# An antibody Fv against a bacterial DUF86 domain-containing protein

Target sequence: MLRYNKDKVSKLIFEMQKALNRLDSISKIEKEEFLSNPDKIDSAKYNFILAIESAIDICNHTISHNGFRPPQDYADTFKVLAEQGILQEDFVNNLRNMVKFRNRLLFDFKK

Starting heavy (HC) and light (LC) chains, each numbered sequentially: VH: QVQLQESGAEVMKPGASVKISCKATGYDFGFSFMEWMKQRPGGGLEYIGEIIPIFDNIHYNEKFKGKATFTADTSSNTAYMQLSSLTSEDSAVYYCARDQDGRQYWGQGTTLTVSS VL: DIELTQSPATLSVTPGDSVSLSCRASQSILDYLHWYQQKSHEPPRLLIKYANQLVSGIPSRFSGSGSGTDFTLSINSVETEDFGMYFCGQDNGLTITFGGGTKLEIK

Predicted complex (target, then binder):
Amino acid sequence: MLRYNKDKVSKLIFEMQKALNRLDSISKIEKEEFLSNPDKIDSAKYNFILAIESAIDICNHTISHNGFRPPQDYADTFKVLAEQGILQEDFVNNLRNMVKFRNRLLFDFKK
Amino acid sequence: QVQLQESGAEVMKPGASVKISCKATGYDFGFSFMEWMKQRPGGGLEYIGEIIPIFDNIHYNEKFKGKATFTADTSSNTAYMQLSSLTSEDSAVYYCARDQDGRQYWGQGTTLTVSS
Amino acid sequence: DIELTQSPATLSVTPGDSVSLSCRASQSILDYLHWYQQKSHEPPRLLIKYANQLVSGIPSRFSGSGSGTDFTLSINSVETEDFGMYFCGQDNGLTITFGGGTKLEIK
Repeated sequence: MLRYNKDKVSKLIFEMQKALNRLDSISKIEKEEFLSNPDKIDSAKYNFILAIESAIDICNHTISHNGFRPPQDYADTFKVLAEQGILQEDFVNNLRNMVKFRNRLLFDFKK
Repeated sequence: QVQLQESGAEVMKPGASVKISCKATGYDFGFSFMEWMKQRPGGGLEYIGEIIPIFDNIHYNEKFKGKATFTADTSSNTAYMQLSSLTSEDSAVYYCARDQDGRQYWGQGTTLTVSS
Repeated sequence: DIELTQSPATLSVTPGDSVSLSCRASQSILDYLHWYQQKSHEPPRLLIKYANQLVSGIPSRFSGSGSGTDFTLSINSVETEDFGMYFCGQDNGLTITFGGGTKLEIK
């Protein structure tokens, strides 16, 4: 039985949904208009980071509240949940790629 | 079907610059990493760097800063690598690769020969 | 920089033999280790991802094991098409590095 704080997880899901909704709105902008607008590009980067961080935070919350193996890096949070049978291995690989993407956006964003 | 098509072989003189292209098809070019690799004859592979085309997010291996310059054109799904101030040490095969789950997709390679 | 050391440099075998190729990292790379095969004048071909996950379409005689710093690619009953170069590569972090390779050749 998974243990978690309902209110905290609900807030994280809400932040993720909010970021995904903003990305959906940005995706409807004409490609040429988007590429010529630094503010829209930066907004897209920010909302990708926010959505991915919310997913990581949900996983870390679940791990800590159930006493699972401490993850060795952000992507390892997903592997810990797969070890417990909560996530499938193929899905973990997709999430690893998302973490790499977020890390690269953060590196450029700090510039 | 994912494909990466590189530009043809180049023969250049020392001190020149060259631009190698990598045209991508079959996936979302803008949001995917495109990596560049160097392989000298009889040698191993070296990572040059990568780009996320739509965000112009670029990372260079420290060894190649000032040597390699990445650009991308999302309208043509083509990534570019420019190599400057060529020397004989730049003679190698250059690959583009899509960075996803260990790099299943590679370009066919571009042979660069730098000779005086 | 994370160095990958492959051994042996050359491995001479007869078709039907079973072999193991070693890759050692200078520091822990968790399971972020991938194995590639490269034949003359061809780009690398991904065999194993994340230390032990067989890539779709790769024969089941290939397998990978290890984590942290010590990794092994095993080929059970080598076939004639398996001769060539084998590289390990790691991507734990911002910089990607590759091993020097092991040449698998016919005895």

All structures and binding outcomes here come from computer models, not measurements.

## The CDR-H2 loop

What happens when HC Phe55 changes to Trp? The phenylalanine nestles among the target's Ile41, Ala44, Lys45, Phe48, Phe101 and Leu105. Computed binding goes down. Tryptophan reaches the same residues, but HC Asn57 loses its hydrogen bond to the backbone of target Arg104, suggesting that the larger ring displaces the loop.

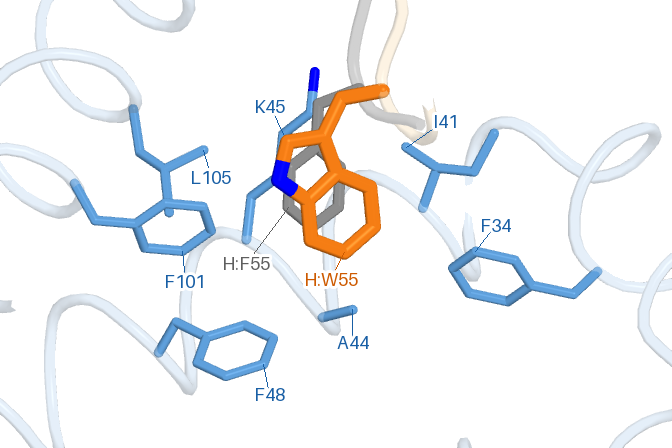
HC Phe55 to Trp near target Phe48, Phe101 and Leu105, with the old side chain gray, the new one orange and the target blue. These views use one predicted model apiece and draw its polar contacts as dashes; the text counts only contacts that most of the models share.

What about HC Ile52 to Ser, removing a side chain that rests against target Phe101? Predicted binding is about the same, so the parent sequence stays. Serine only grazes Phe101 and hydrogen bonds to target Arg104 disappear, but new salt bridges to that arginine from HC Glu35 and Asp99 may compensate.

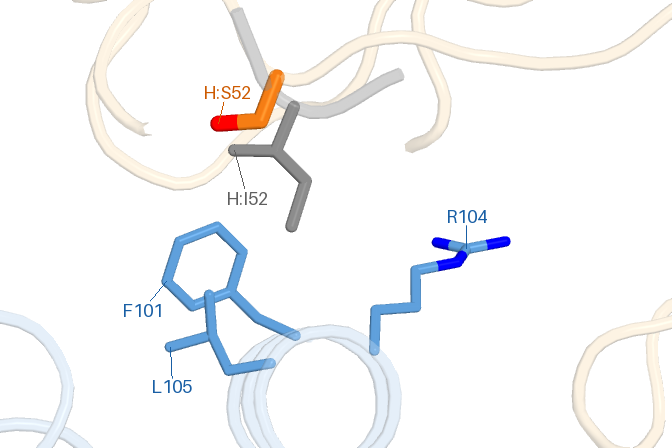
HC Ile52 to Ser beside target Phe101, Arg104 and Leu105.

How does HC Asn57 to Ser fare? The asparagine hydrogen-bonds to the backbone of target Arg104 and leans on Asp108. Predicted binding is stronger, and this becomes the parent sequence. Serine hydrogen-bonds to Asp108, HC Ile52 now reaches Arg104, and the HC Ile58 backbone bonds to target Lys111, although LC Leu94 loses its hold on Arg104. The shorter side chain probably lets the loop settle closer.

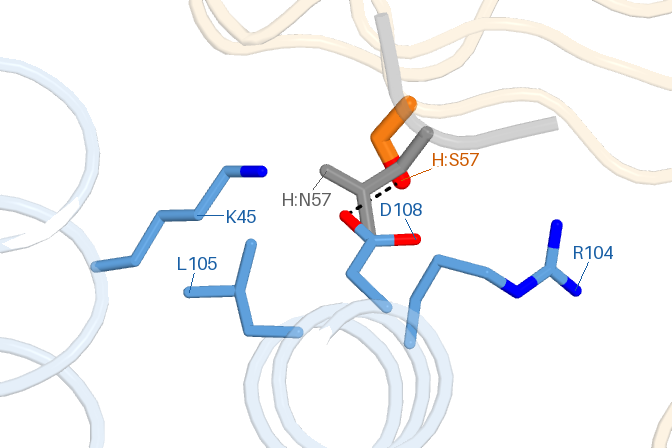
HC Asn57 to Ser near target Arg104, Leu105 and Asp108.

What does HC Phe55 to Trp do with Ser57 in place? The phenylalanine still occupies its largely hydrophobic pocket. The variant is expected to be a weaker binder. Tryptophan picks up target Phe34 but loses Ala44 and Phe101. Both attempts suggest that the pocket fits the smaller ring better.

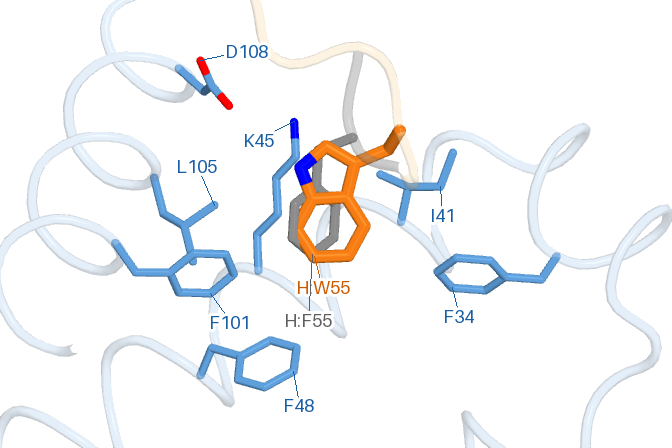
HC Phe55 to Trp among target Phe34, Ile41, Phe48 and Phe101.

## Across the HC loops

Does HC Arg103 to Lys matter? This CDR-H3 arginine lies near target Lys100, a like charge. Computed binding hardly moves, and the substitution is not kept. Lysine is also positive and stays near Lys100, so any repulsion presumably remains.

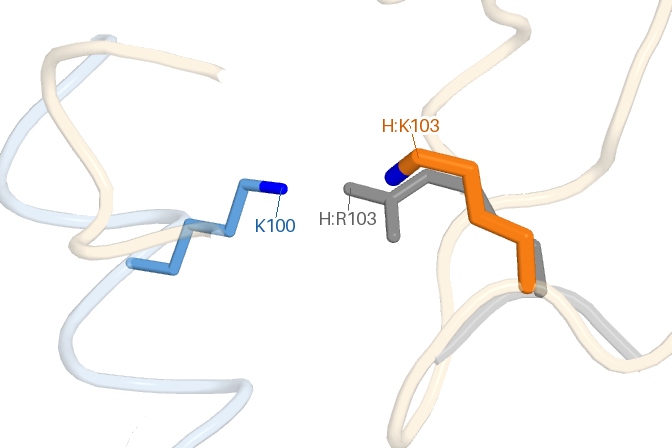
HC Arg103 to Lys near target Lys100.

What follows from HC Phe31 to His, in CDR-H1? The original ring lies against target Phe48. Predicted binding is much weaker. The histidine cannot be placed reliably, so its contacts are unknown. A smaller, more polar ring may be a poor partner for this hydrophobic patch.

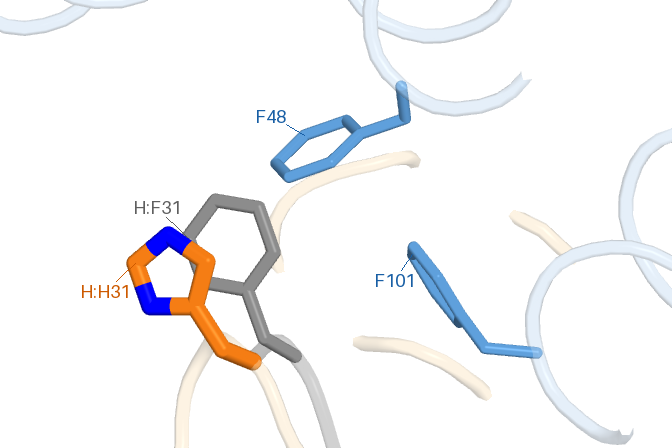
HC Phe31 to His with target Phe48 and Phe101.

Back in CDR-H2, what is the effect of HC Ile52 to Pro? The isoleucine now touches both Phe101 and Arg104 on the target. Computed binding goes down sharply. Proline makes no lasting contact, HC Phe33 and Phe55 lose touch with target Lys100 and Ala44 respectively, and HC Asp56 comes near target Lys45 and the like-charged Asp108. Since serine was tolerated here earlier, the likelier cause is proline's constrained backbone reshaping the loop.

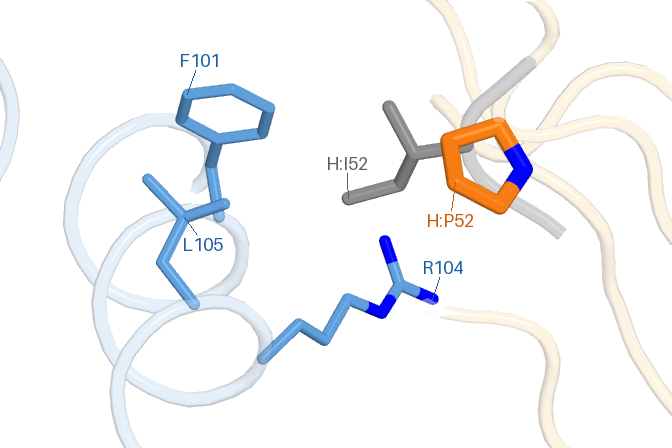
HC Ile52 to Pro beside target Phe101, Arg104 and Leu105.

How about HC Gln100 to Thr, at a CDR-H3 position that only brushes target Asn97? Predicted binding is essentially unchanged. Threonine is just as distant a partner for Asn97, which suggests that this side chain contributes little.

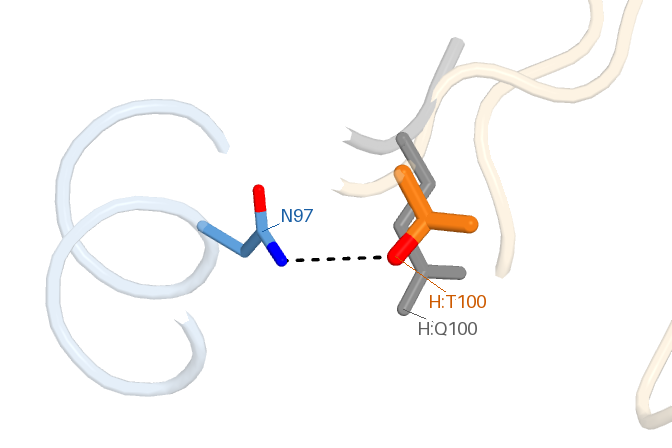
HC Gln100 to Thr near target Asn97.

Next door, what comes of HC Asp101 to Gly? The aspartate hydrogen-bonds to target Asn97. Computed binding holds steady. The backbones of HC Gly101 and Gln100 now bond to Asn97, apparently standing in for the missing side chain.

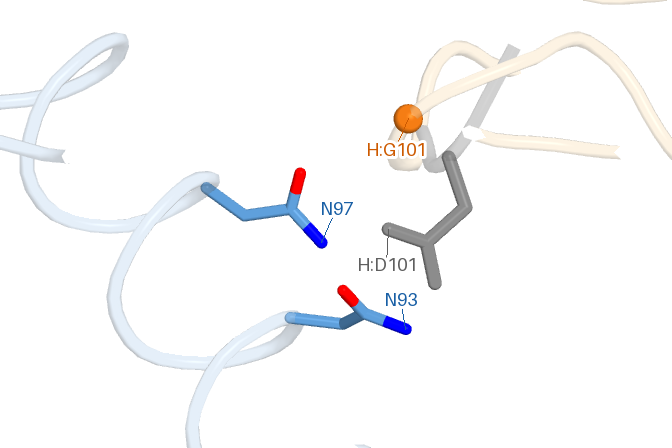
HC Asp101 to Gly with target Asn93 and Asn97.

And HC Asp101 to Leu, which swaps that same hydrogen-bonding group for a hydrophobic one? The variant is expected to bind about as well as the parent sequence. Leucine lies against target Asn93 instead of bonding to Asn97. With both glycine and leucine tolerated, the aspartate looks dispensable.

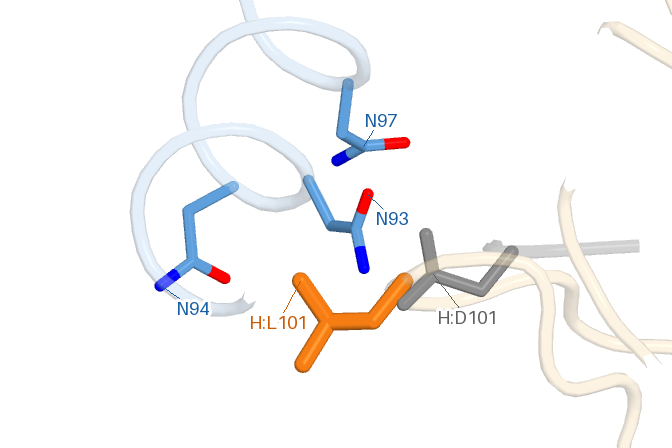
HC Asp101 to Leu near target Asn93, Asn94 and Asn97.

What does HC Asp28 to Asn change? This CDR-H1 aspartate has no consistent partner on the target. Predicted binding stays level. Asparagine finds no partner either, so the lost charge probably lies too far away to matter. None of the substitutions in this section carries forward.

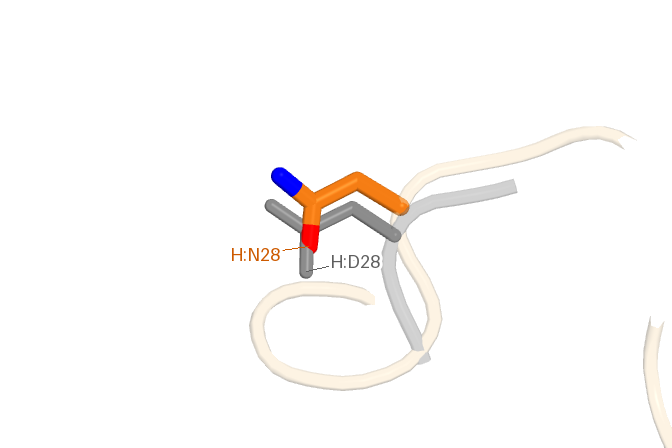
HC Asp28 to Asn, with no target residue close enough to draw.

## Around the target's Arg96, Asn97 and Arg104

On the other chain, how does LC Tyr50 to Arg play out? The CDR-L2 tyrosine sits against target Asn93 and Arg96. The result is expected to be a far weaker binder, and it is dropped. Arginine still touches Arg96 but brings positive charge close to both it and target Lys79, while HC Asp101 loses its bond to Asn97. Repulsion is the likely cause, perhaps compounded by the loss of the flat ring.

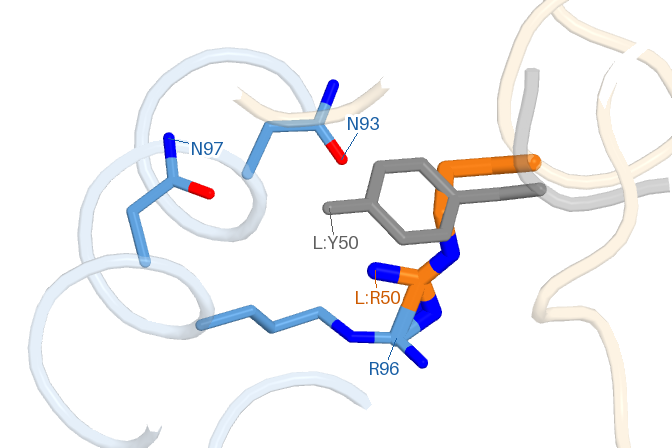
LC Tyr50 to Arg near target Asn93, Arg96 and Asn97.

What about HC His59 to Asp, where the histidine touches target Arg104? Computed binding shows no real change, and histidine stays. The aspartate scarcely reaches Arg104 and forms no salt bridge, though the HC Ser57 backbone gains a hydrogen bond to it. An opposite charge seems to offer little without the right geometry.

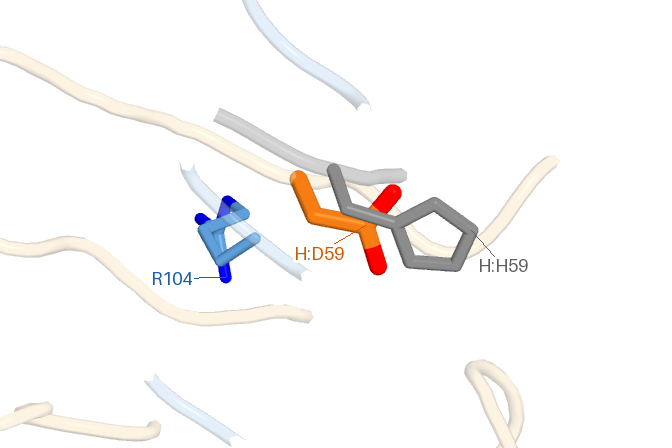
HC His59 to Asp beside target Arg104.

What happens with HC Ser57 to Leu? The serine hydrogen-bonds to target Asp108. Predicted binding is far weaker, so serine remains. Leucine touches target Arg104, Leu105 and Asp108, but the serine's hydrogen bond is gone, as is the one between HC Ile58 and target Lys111. Together with the asparagine comparison, this points to a tight spot that suits a small polar residue.

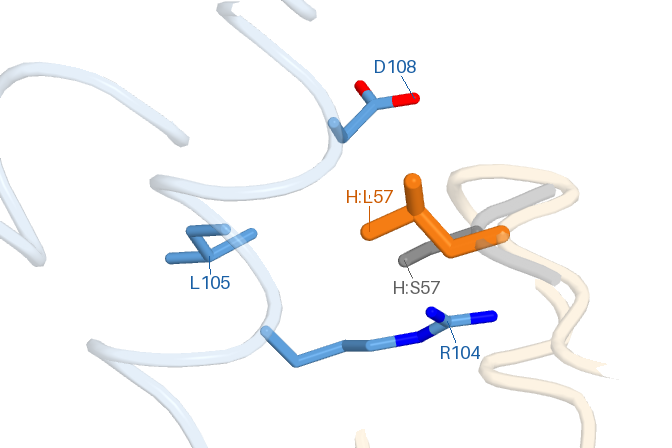
HC Ser57 to Leu against target Arg104, Leu105 and Asp108.

Does shortening HC Glu50 to Asp make a difference? The glutamate lies against target Arg104 and forms a salt bridge with it. Computed binding goes up, and the substitution joins the parent sequence. Aspartate keeps the salt bridge without the close packing, and the HC Ser57 backbone gains a hydrogen bond to Arg104. The shorter acid may give the arginine more room, since that backbone bond also appeared with HC Asp59 and brought no clear predicted benefit.

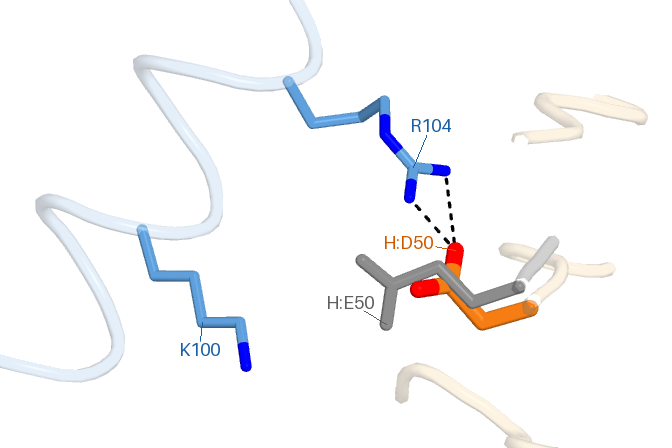
HC Glu50 to Asp with target Lys100 and Arg104.

How does HC Gln100 to Val compare? The glutamine makes only glancing contact with target Asn94 and Asn97. Predicted binding is much the same, so glutamine stays. Valine merely skims Asn97, reinforcing the impression from threonine that this position is peripheral.

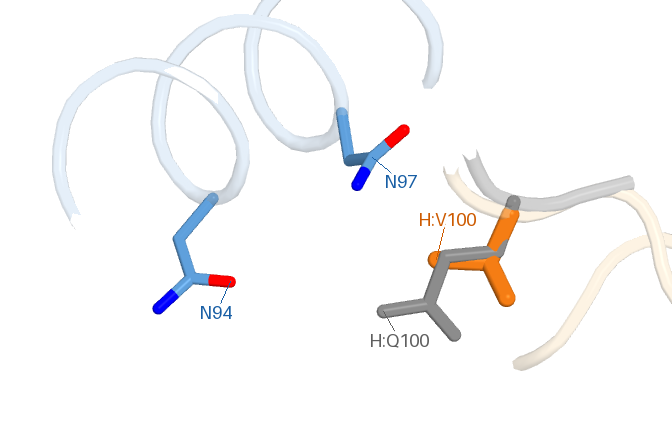
HC Gln100 to Val near target Asn94 and Asn97.

## The whole interface

The best design combines HC Asn57 to Ser with HC Glu50 to Asp. It is expected to be a much stronger binder than the starting antibody, and its interface is modelled with confidence.

Final sequence: VH: QVQLQESGAEVMKPGASVKISCKATGYDFGFSFMEWMKQRPGGGLEYIGDIIPIFDSIHYNEKFKGKATFTADTSSNTAYMQLSSLTSEDSAVYYCARDQDGRQYWGQGTTLTVSS VL: DIELTQSPATLSVTPGDSVSLSCRASQSILDYLHWYQQKSHEPPRLLIKYANQLVSGIPSRFSGSGSGTDFTLSINSVETEDFGMYFCGQDNGLTITFGGGTKLEIK

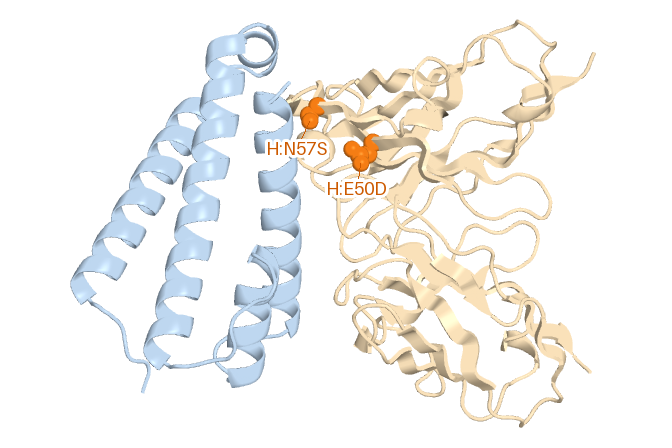
The final complex, with the target pale blue, the binder pale orange and side chains that differ from the start as orange spheres.

The predictions favor phenylalanine at HC 31 and 55, against the target's hydrophobic patch around Phe48 and Phe101. Beside that patch they favor short side chains that keep polar contacts: aspartate at HC 50 for target Arg104, and serine at HC 57 for Arg104 and Asp108. LC 50 does better with a neutral aromatic than with arginine near target Arg96.

Acidic residues also meet the target's positive charges in the final model, with HC Asp99 and LC Asp91 bridging to Lys100, and LC Asp31 to Lys79 and Arg96, though no trial tests them. HC 28, 59, 100, 101 and 103 tolerate the substitutions tried.

The predictions argue against extra bulk at HC 55 or 57, a polar ring at HC 31, proline at HC 52, and added positive charge facing the target's Lys79 and Arg96.